Mutations in an antibody Fv modelled against a bacterial ACT domain-containing protein

The target, a bacterial ACT domain-containing protein: MSERLELPLHDQRALAKVLTALTRTGCTATSVRANFGDSYSAVITIEGAPLNLRRLTAMISRLISTHQEEYR

The starting Fv, numbered sequentially along each chain: VH: EVQLVESGGGVVQPGGSLRLSCAASGFTIDDNFMHWVRQAPGKGLEWVSVIVAPINKTYYADSVKGRFSISRDDSKNSLYLQMNSLRTEDTALYYCAKHNQFFFVSTDEDDTTYYVWGQGTTVTVSS VL: QSVLTQPPSASGTPGQRVTISCSGSSSNIGSLSVNWYQQLPGTAPKLLIYSSDLRASGVPDRFSGSKSGTSASLAISGLQSEDEADYYCAAAAGAFTIVFGGGTKLTVL

All structures and binding outcomes here were computed, and none was checked by experiment.

1. Light S31D scored about level with the starting design, which remained the baseline. In CDR-L1, Ser31 had only grazed target Ser39 and Ser41, and aspartate made similarly faint contact with those two and with Pro8. The added charge found no partner, while the neighboring light Gly30 lost its backbone hydrogen bond to target Ser39.

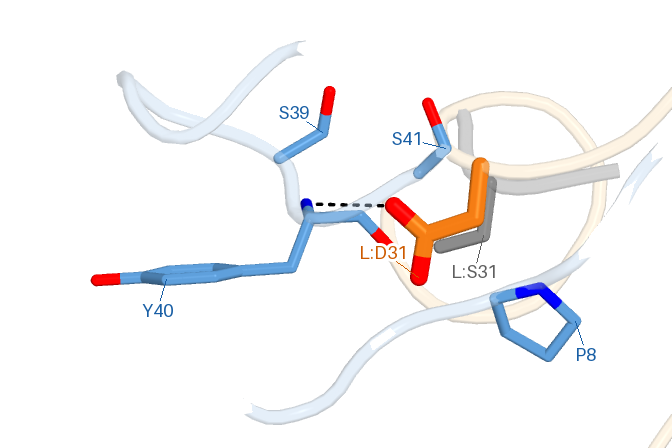
Light S31D near target Pro8, Ser39, Tyr40 and Ser41, with the old side chain in gray, the new one in orange and target residues in blue. Here and below, any dashes link polar atoms that lie close in one sampled model; the text follows the consensus of the predictions, so the two can differ.

2. Heavy Y59W had essentially no predicted effect and was not kept. Tyr59, in CDR-H2, brushed target Ser65 and Gln68, whereas tryptophan brushed Ser65 and Arg72. Heavy Lys57 gained a hydrogen bond to target Ser65, but the larger ring itself found no substantial packing, which may be why the extra surface brought no benefit.

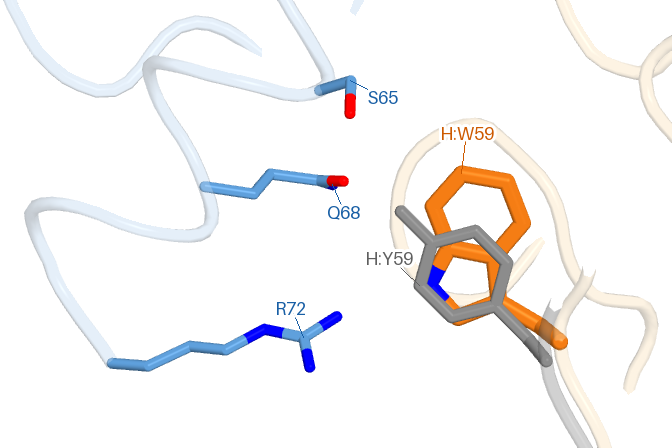
Heavy Y59W with target Ser65, Gln68 and Arg72.

3. Light S51L left the model's assessment about where it was, and the baseline stood. This CDR-L2 serine had hydrogen-bonded to Arg4 and Glu6 on the target's N-terminal strand. Leucine cannot make those side-chain bonds and instead lay against Glu6, apparently an even trade of polar contacts for packing.

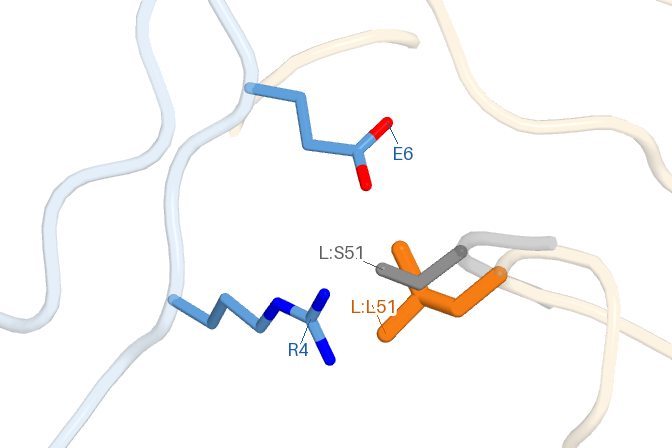
Light S51L with target Arg4 and Glu6.

4. Heavy P54D was less likely to bind than the baseline, by the model, and was dropped. Pro54 in CDR-H2 had rested against Ala58 on a target helix. The variant could not be docked with confidence, so there were no new contacts to interpret. A charged group is plausibly a poor match for an alanine methyl, and removing proline may also have loosened the loop.

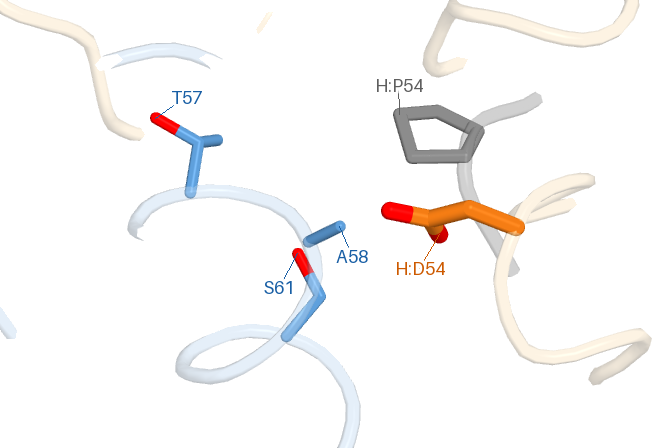
Heavy P54D with target Thr57, Ala58 and Ser61.

5. Light G94N scored much the same as the baseline and was set aside. Gly94 in CDR-L3 had been in marginal contact with target Gln68, and with asparagine there a hydrogen bond involving the backbone formed to that residue. Such a bond may do little more than replace one to water.

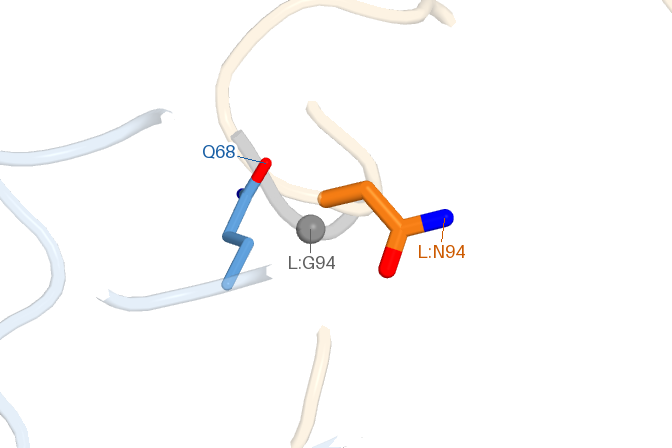
Light G94N with target Gln68.

6. Heavy F104Q had a positive predicted effect and became the baseline. Phe104 in CDR-H3 had packed against target Arg4 and Glu6, whereas Gln104 made a main-chain to main-chain hydrogen bond with Arg4. Heavy Tyr114 also gained a hydrogen bond to target Glu3, and target Glu6 picked up packing from light Leu32 and a backbone hydrogen bond with light Ser33. A flexible polar side chain probably suited this charged strand better than a phenyl ring, letting both chains settle against it.

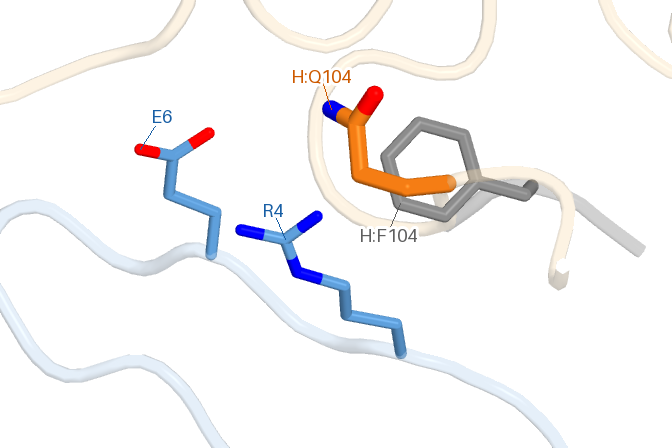
Heavy F104Q with target Arg4 and Glu6.

7. Heavy F33V scored below the new baseline and was discarded. Phe33 in CDR-H1 had only skimmed target Ser61, and valine made no persistent contact at all. Heavy Phe102 gained packing on target Pro8, while the bond from heavy Tyr114 to target Glu3 disappeared. So faint an original contact hardly explained the decline; the ring may have been supporting the neighboring loops.

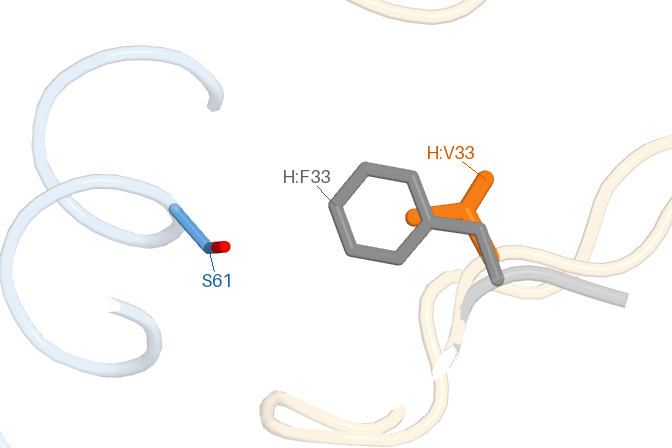
Heavy F33V with target Ser61.

8. With light L32G the predicted effect was negative, so leucine stayed. Leu32 in CDR-L1 had packed against target Glu6 and Pro8, and glycine kept neither contact. The heavy Tyr114 bond to target Glu3 was lost as well. The simplest reading was that the leucine supplied useful nonpolar surface against the proline ring and the aliphatic part of the glutamate.

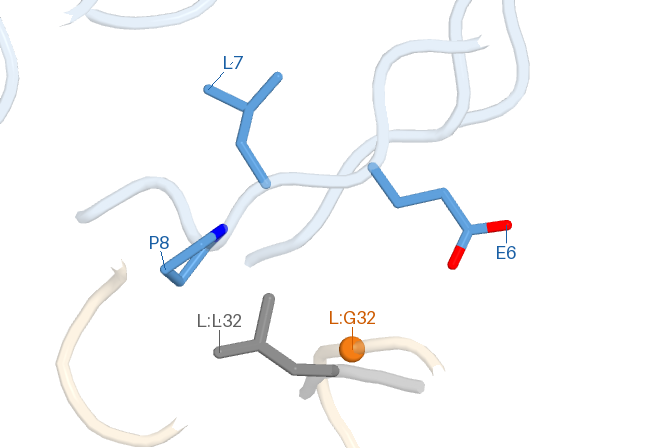
Light L32G with target Glu6, Leu7 and Pro8.

9. Light S26L was about neutral in the model and was not carried forward. Ser26 in CDR-L1 had no lasting contact with the target, but leucine reached its Ser39 and Tyr40. Heavy Thr107 also gained packing on target Met1, and light Ala95 on target Pro8. Against that, heavy Phe102 lost its main-chain bond to target Glu6 and heavy Tyr114 its bond to target Glu3. The gains and losses seemed to cancel.

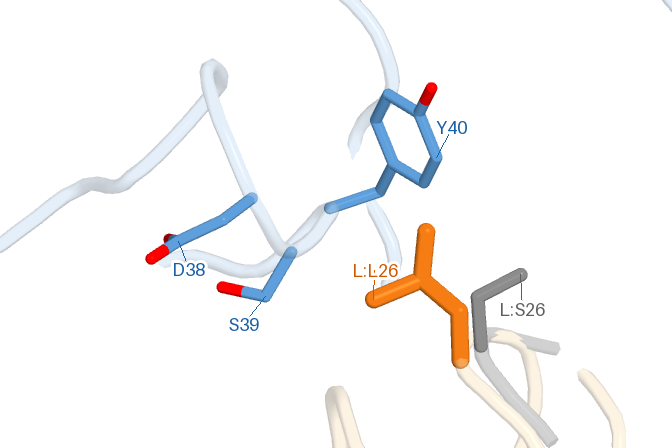
Light S26L with target Asp38, Ser39 and Tyr40.

10. By the model, light S51D was less likely to bind, and it was rejected. In this baseline Ser51 made only slight contact with target Arg4. Aspartate formed a salt bridge with that arginine but also brought its carboxylate close to target Glu6. Since uncharged leucine had been tolerated here in the starting design, repulsion from Glu6 and the cost of desolvating a charge probably outweighed the bridge.

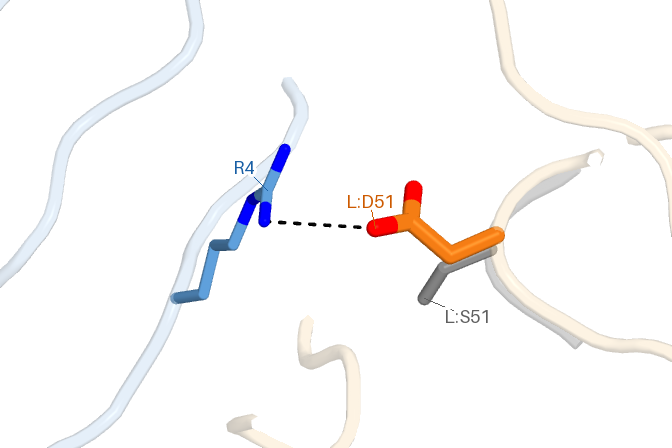
Light S51D with target Arg4.

11. Light L32F fell below the baseline in score and was not retained. Phenylalanine kept the leucine's packing on target Pro8 but lost that on Glu6. Taken with the glycine variant, this suggested that hydrophobicity alone was not enough, and that the branched shape of leucine mattered because it could meet both residues.

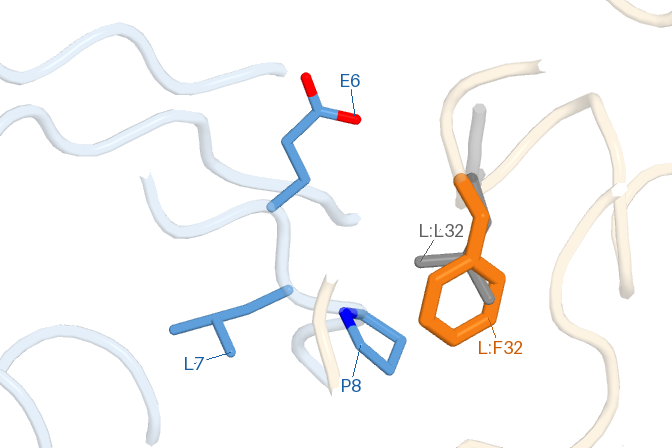
Light L32F with target Glu6, Leu7 and Pro8.

12. The predicted effect of heavy D30N was negative, and the baseline was unchanged. Aspartate and asparagine at this CDR-H1 position both made only glancing contact with target Arg54, and the heavy Tyr114 bond to target Glu3 again disappeared. The contacts gave no clear explanation, though an aspartate can attract an arginine over some distance, and the neutral amide would have given that up.

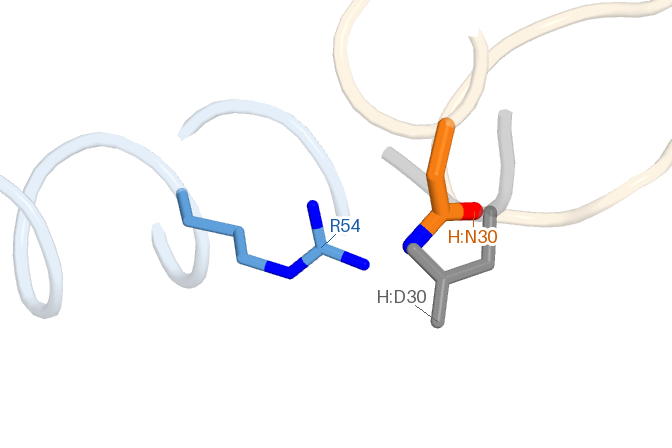
Heavy D30N with target Arg54.

13. Light S33R scored below the baseline and was dropped. Ser33 in CDR-L1 had held target Glu6 through two hydrogen bonds, one involving the backbone, and arginine replaced them with a salt bridge. Light Ser51 gained a hydrogen bond to Glu6 and heavy Phe102 packed against target Pro8, but light Leu32 lost its packing on Glu6. The long side chain probably disturbed a close fit that charge pairing could not make up for.

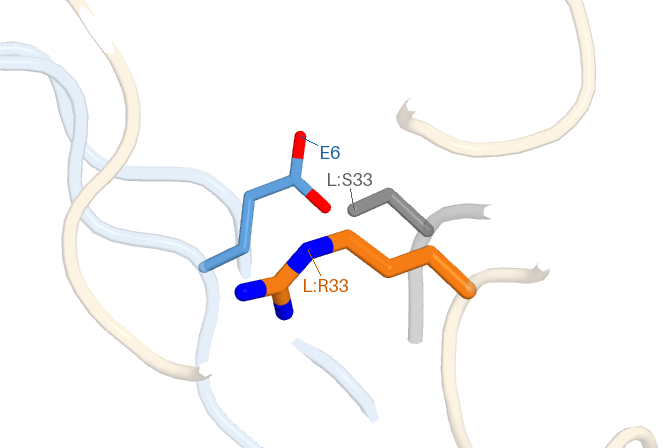
Light S33R with target Glu6.

14. Heavy Q101R was more likely to bind, by the model, and took over as the baseline. Gln101 in CDR-H3 had scarcely reached target Glu6, whereas arginine packed against Thr57 on the target helix. The loop's other contacts shifted too. Heavy Phe102 gained packing on Thr57, while heavy Phe103 left both Thr57 and target Leu5. Heavy Gln104 exchanged its main-chain bond to target Arg4 for a hydrogen bond to Glu3 and packing on Leu5. Arg101 formed no salt bridge, so the benefit probably came from its reach and the reseating of the loop.

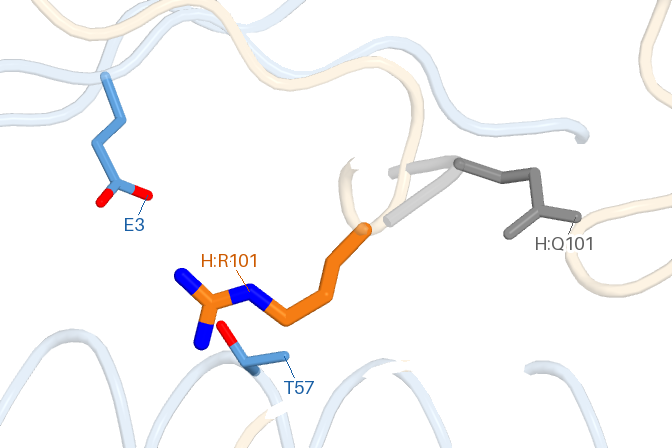
Heavy Q101R with target Glu3 and Thr57.

15. Light S31A scored above that baseline and replaced it. Ser31 had by then acquired a hydrogen bond to the backbone of target Tyr40 and a backbone hydrogen bond with target Ser41. Alanine kept only the second, and no new contact accounted for the improvement. As aspartate had earlier brought no gain, a polar group may have been unnecessary here, with a methyl being cheaper to desolvate.

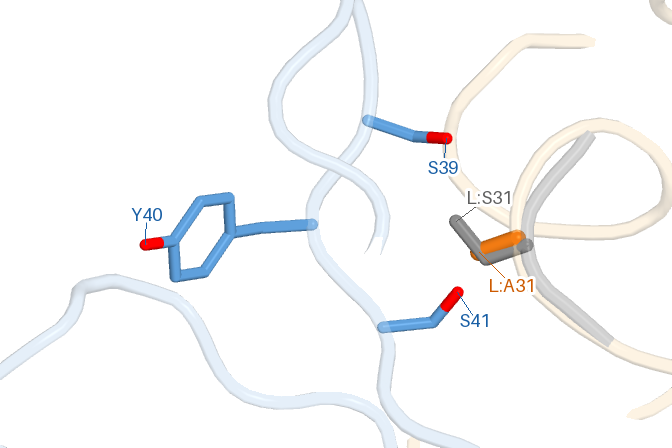
Light S31A with target Ser39, Tyr40 and Ser41.

16. Heavy D111P had a negative predicted effect and was not kept. Neither residue at this CDR-H3 position made sustained contact with the target, yet heavy Phe102 lost its packing on target Leu5. Proline restricts the backbone and removes an amide hydrogen, so it may have altered the shape of the loop and acted at a distance.

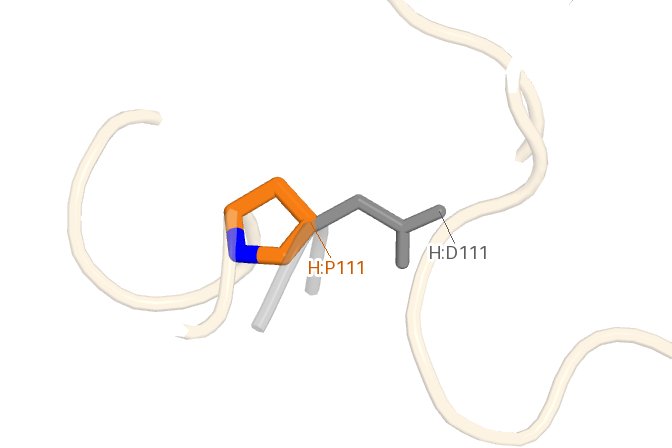
Heavy D111P, with no target residue close enough to be drawn.

17. Heavy Q104F, which restored the original residue, scored far below the baseline and was rejected. Gln104 had hydrogen-bonded to target Glu3 and packed against both Glu3 and Leu5. Phenylalanine retained only the packing on Glu3, and heavy Phe103 lost its contact with target Glu6. This agreed with variant 6: in both backgrounds the model preferred glutamine, probably because it could lie along the strand and hydrogen-bond to it.

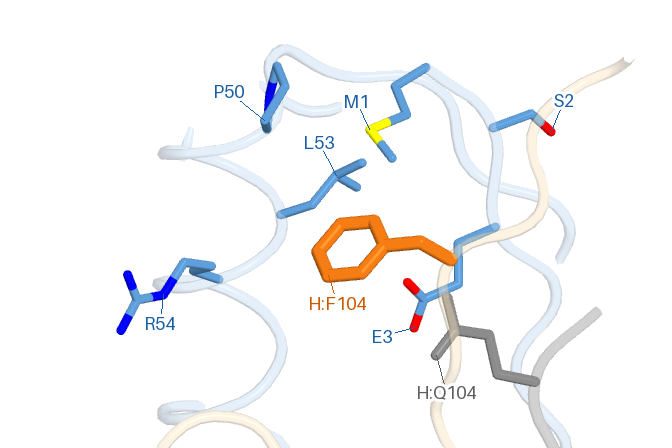
Heavy Q104F, with the old binder laid onto the new pose, and target Met1, Ser2, Glu3, Pro50, Leu53 and Arg54.

18. Heavy T107H was much less likely to bind, by the model, and was discarded. Thr107 in CDR-H3 had made a main-chain to main-chain hydrogen bond with target Ser2, whereas histidine merely leaned on that residue. Heavy Phe102 lost its packing on target Leu5, and heavy Phe103 its packing on target Glu6. Heavy Lys65 no longer sat near the like charge of target Arg72, but any relief was evidently insufficient. Beta-branched threonine favors an extended backbone, and replacing it may have loosened the pairing along the strand.

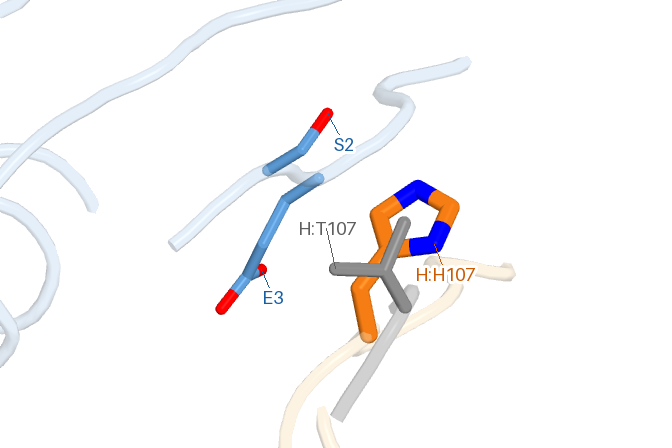
Heavy T107H with target Ser2 and Glu3.

The best design was variant 15, carrying heavy F104Q, heavy Q101R and light S31A. It scored far above the starting design, although its predicted interface was only moderately confident.

Its sequence: VH: EVQLVESGGGVVQPGGSLRLSCAASGFTIDDNFMHWVRQAPGKGLEWVSVIVAPINKTYYADSVKGRFSISRDDSKNSLYLQMNSLRTEDTALYYCAKHNRFFQVSTDEDDTTYYVWGQGTTVTVSS VL: QSVLTQPPSASGTPGQRVTISCSGSSSNIGALSVNWYQQLPGTAPKLLIYSSDLRASGVPDRFSGSKSGTSASLAISGLQSEDEADYYCAAAAGAFTIVFGGGTKLTVL

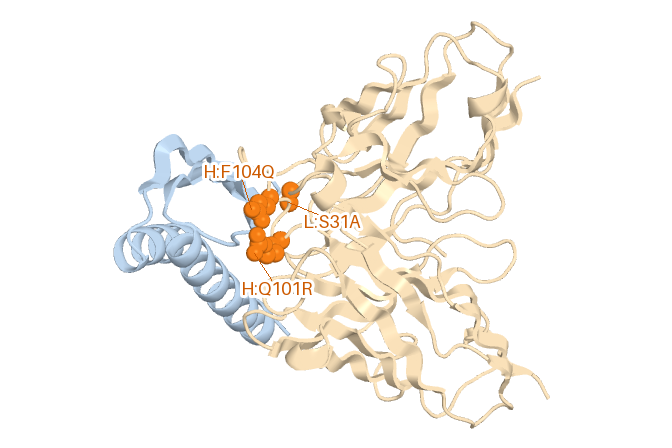
The whole final complex, with the target in pale blue, the binder in pale orange and the side chains that differ from the start as orange spheres.

For this target, the predictions favored a CDR-H3 running along the N-terminal strand, with the main chain of heavy Phe102, Val105 and Thr107 bonded to that of target Glu6, Arg4 and Ser2. They preferred threonine at heavy 107, a flexible polar glutamine at heavy 104 beside target Glu3, and a long arginine at heavy 101 reaching target Thr57. On the light chain they favored alanine at 31, leucine at 32 against target Glu6 and Pro8, and a small hydrogen-bonding serine at 33 for Glu6.

On the helical face, the modelled interface used nonpolar side chains: heavy Pro54 and Ile55 around target Ala58, and heavy Phe102 and light Phe96 around target Ser61 and Ile64. Salt bridges flanked them, from heavy Asp30 and Asp31 to target Arg54 and from heavy Lys57 to target Glu69. Of these positions, only heavy 30 and 54 were varied, and both did better with their original residues.

The predictions argued against aromatic rings at heavy 104, heavy 107 and light 32, glycine at light 32, proline at heavy 111, and shrinking heavy Phe33 to valine. They also disfavored aspartate at heavy 54 or light 51 and arginine at light 33, even though the last two each formed a salt bridge. Around the target's Arg4 and Glu6, close fit and hydrogen bonding appeared to count for more than added charge.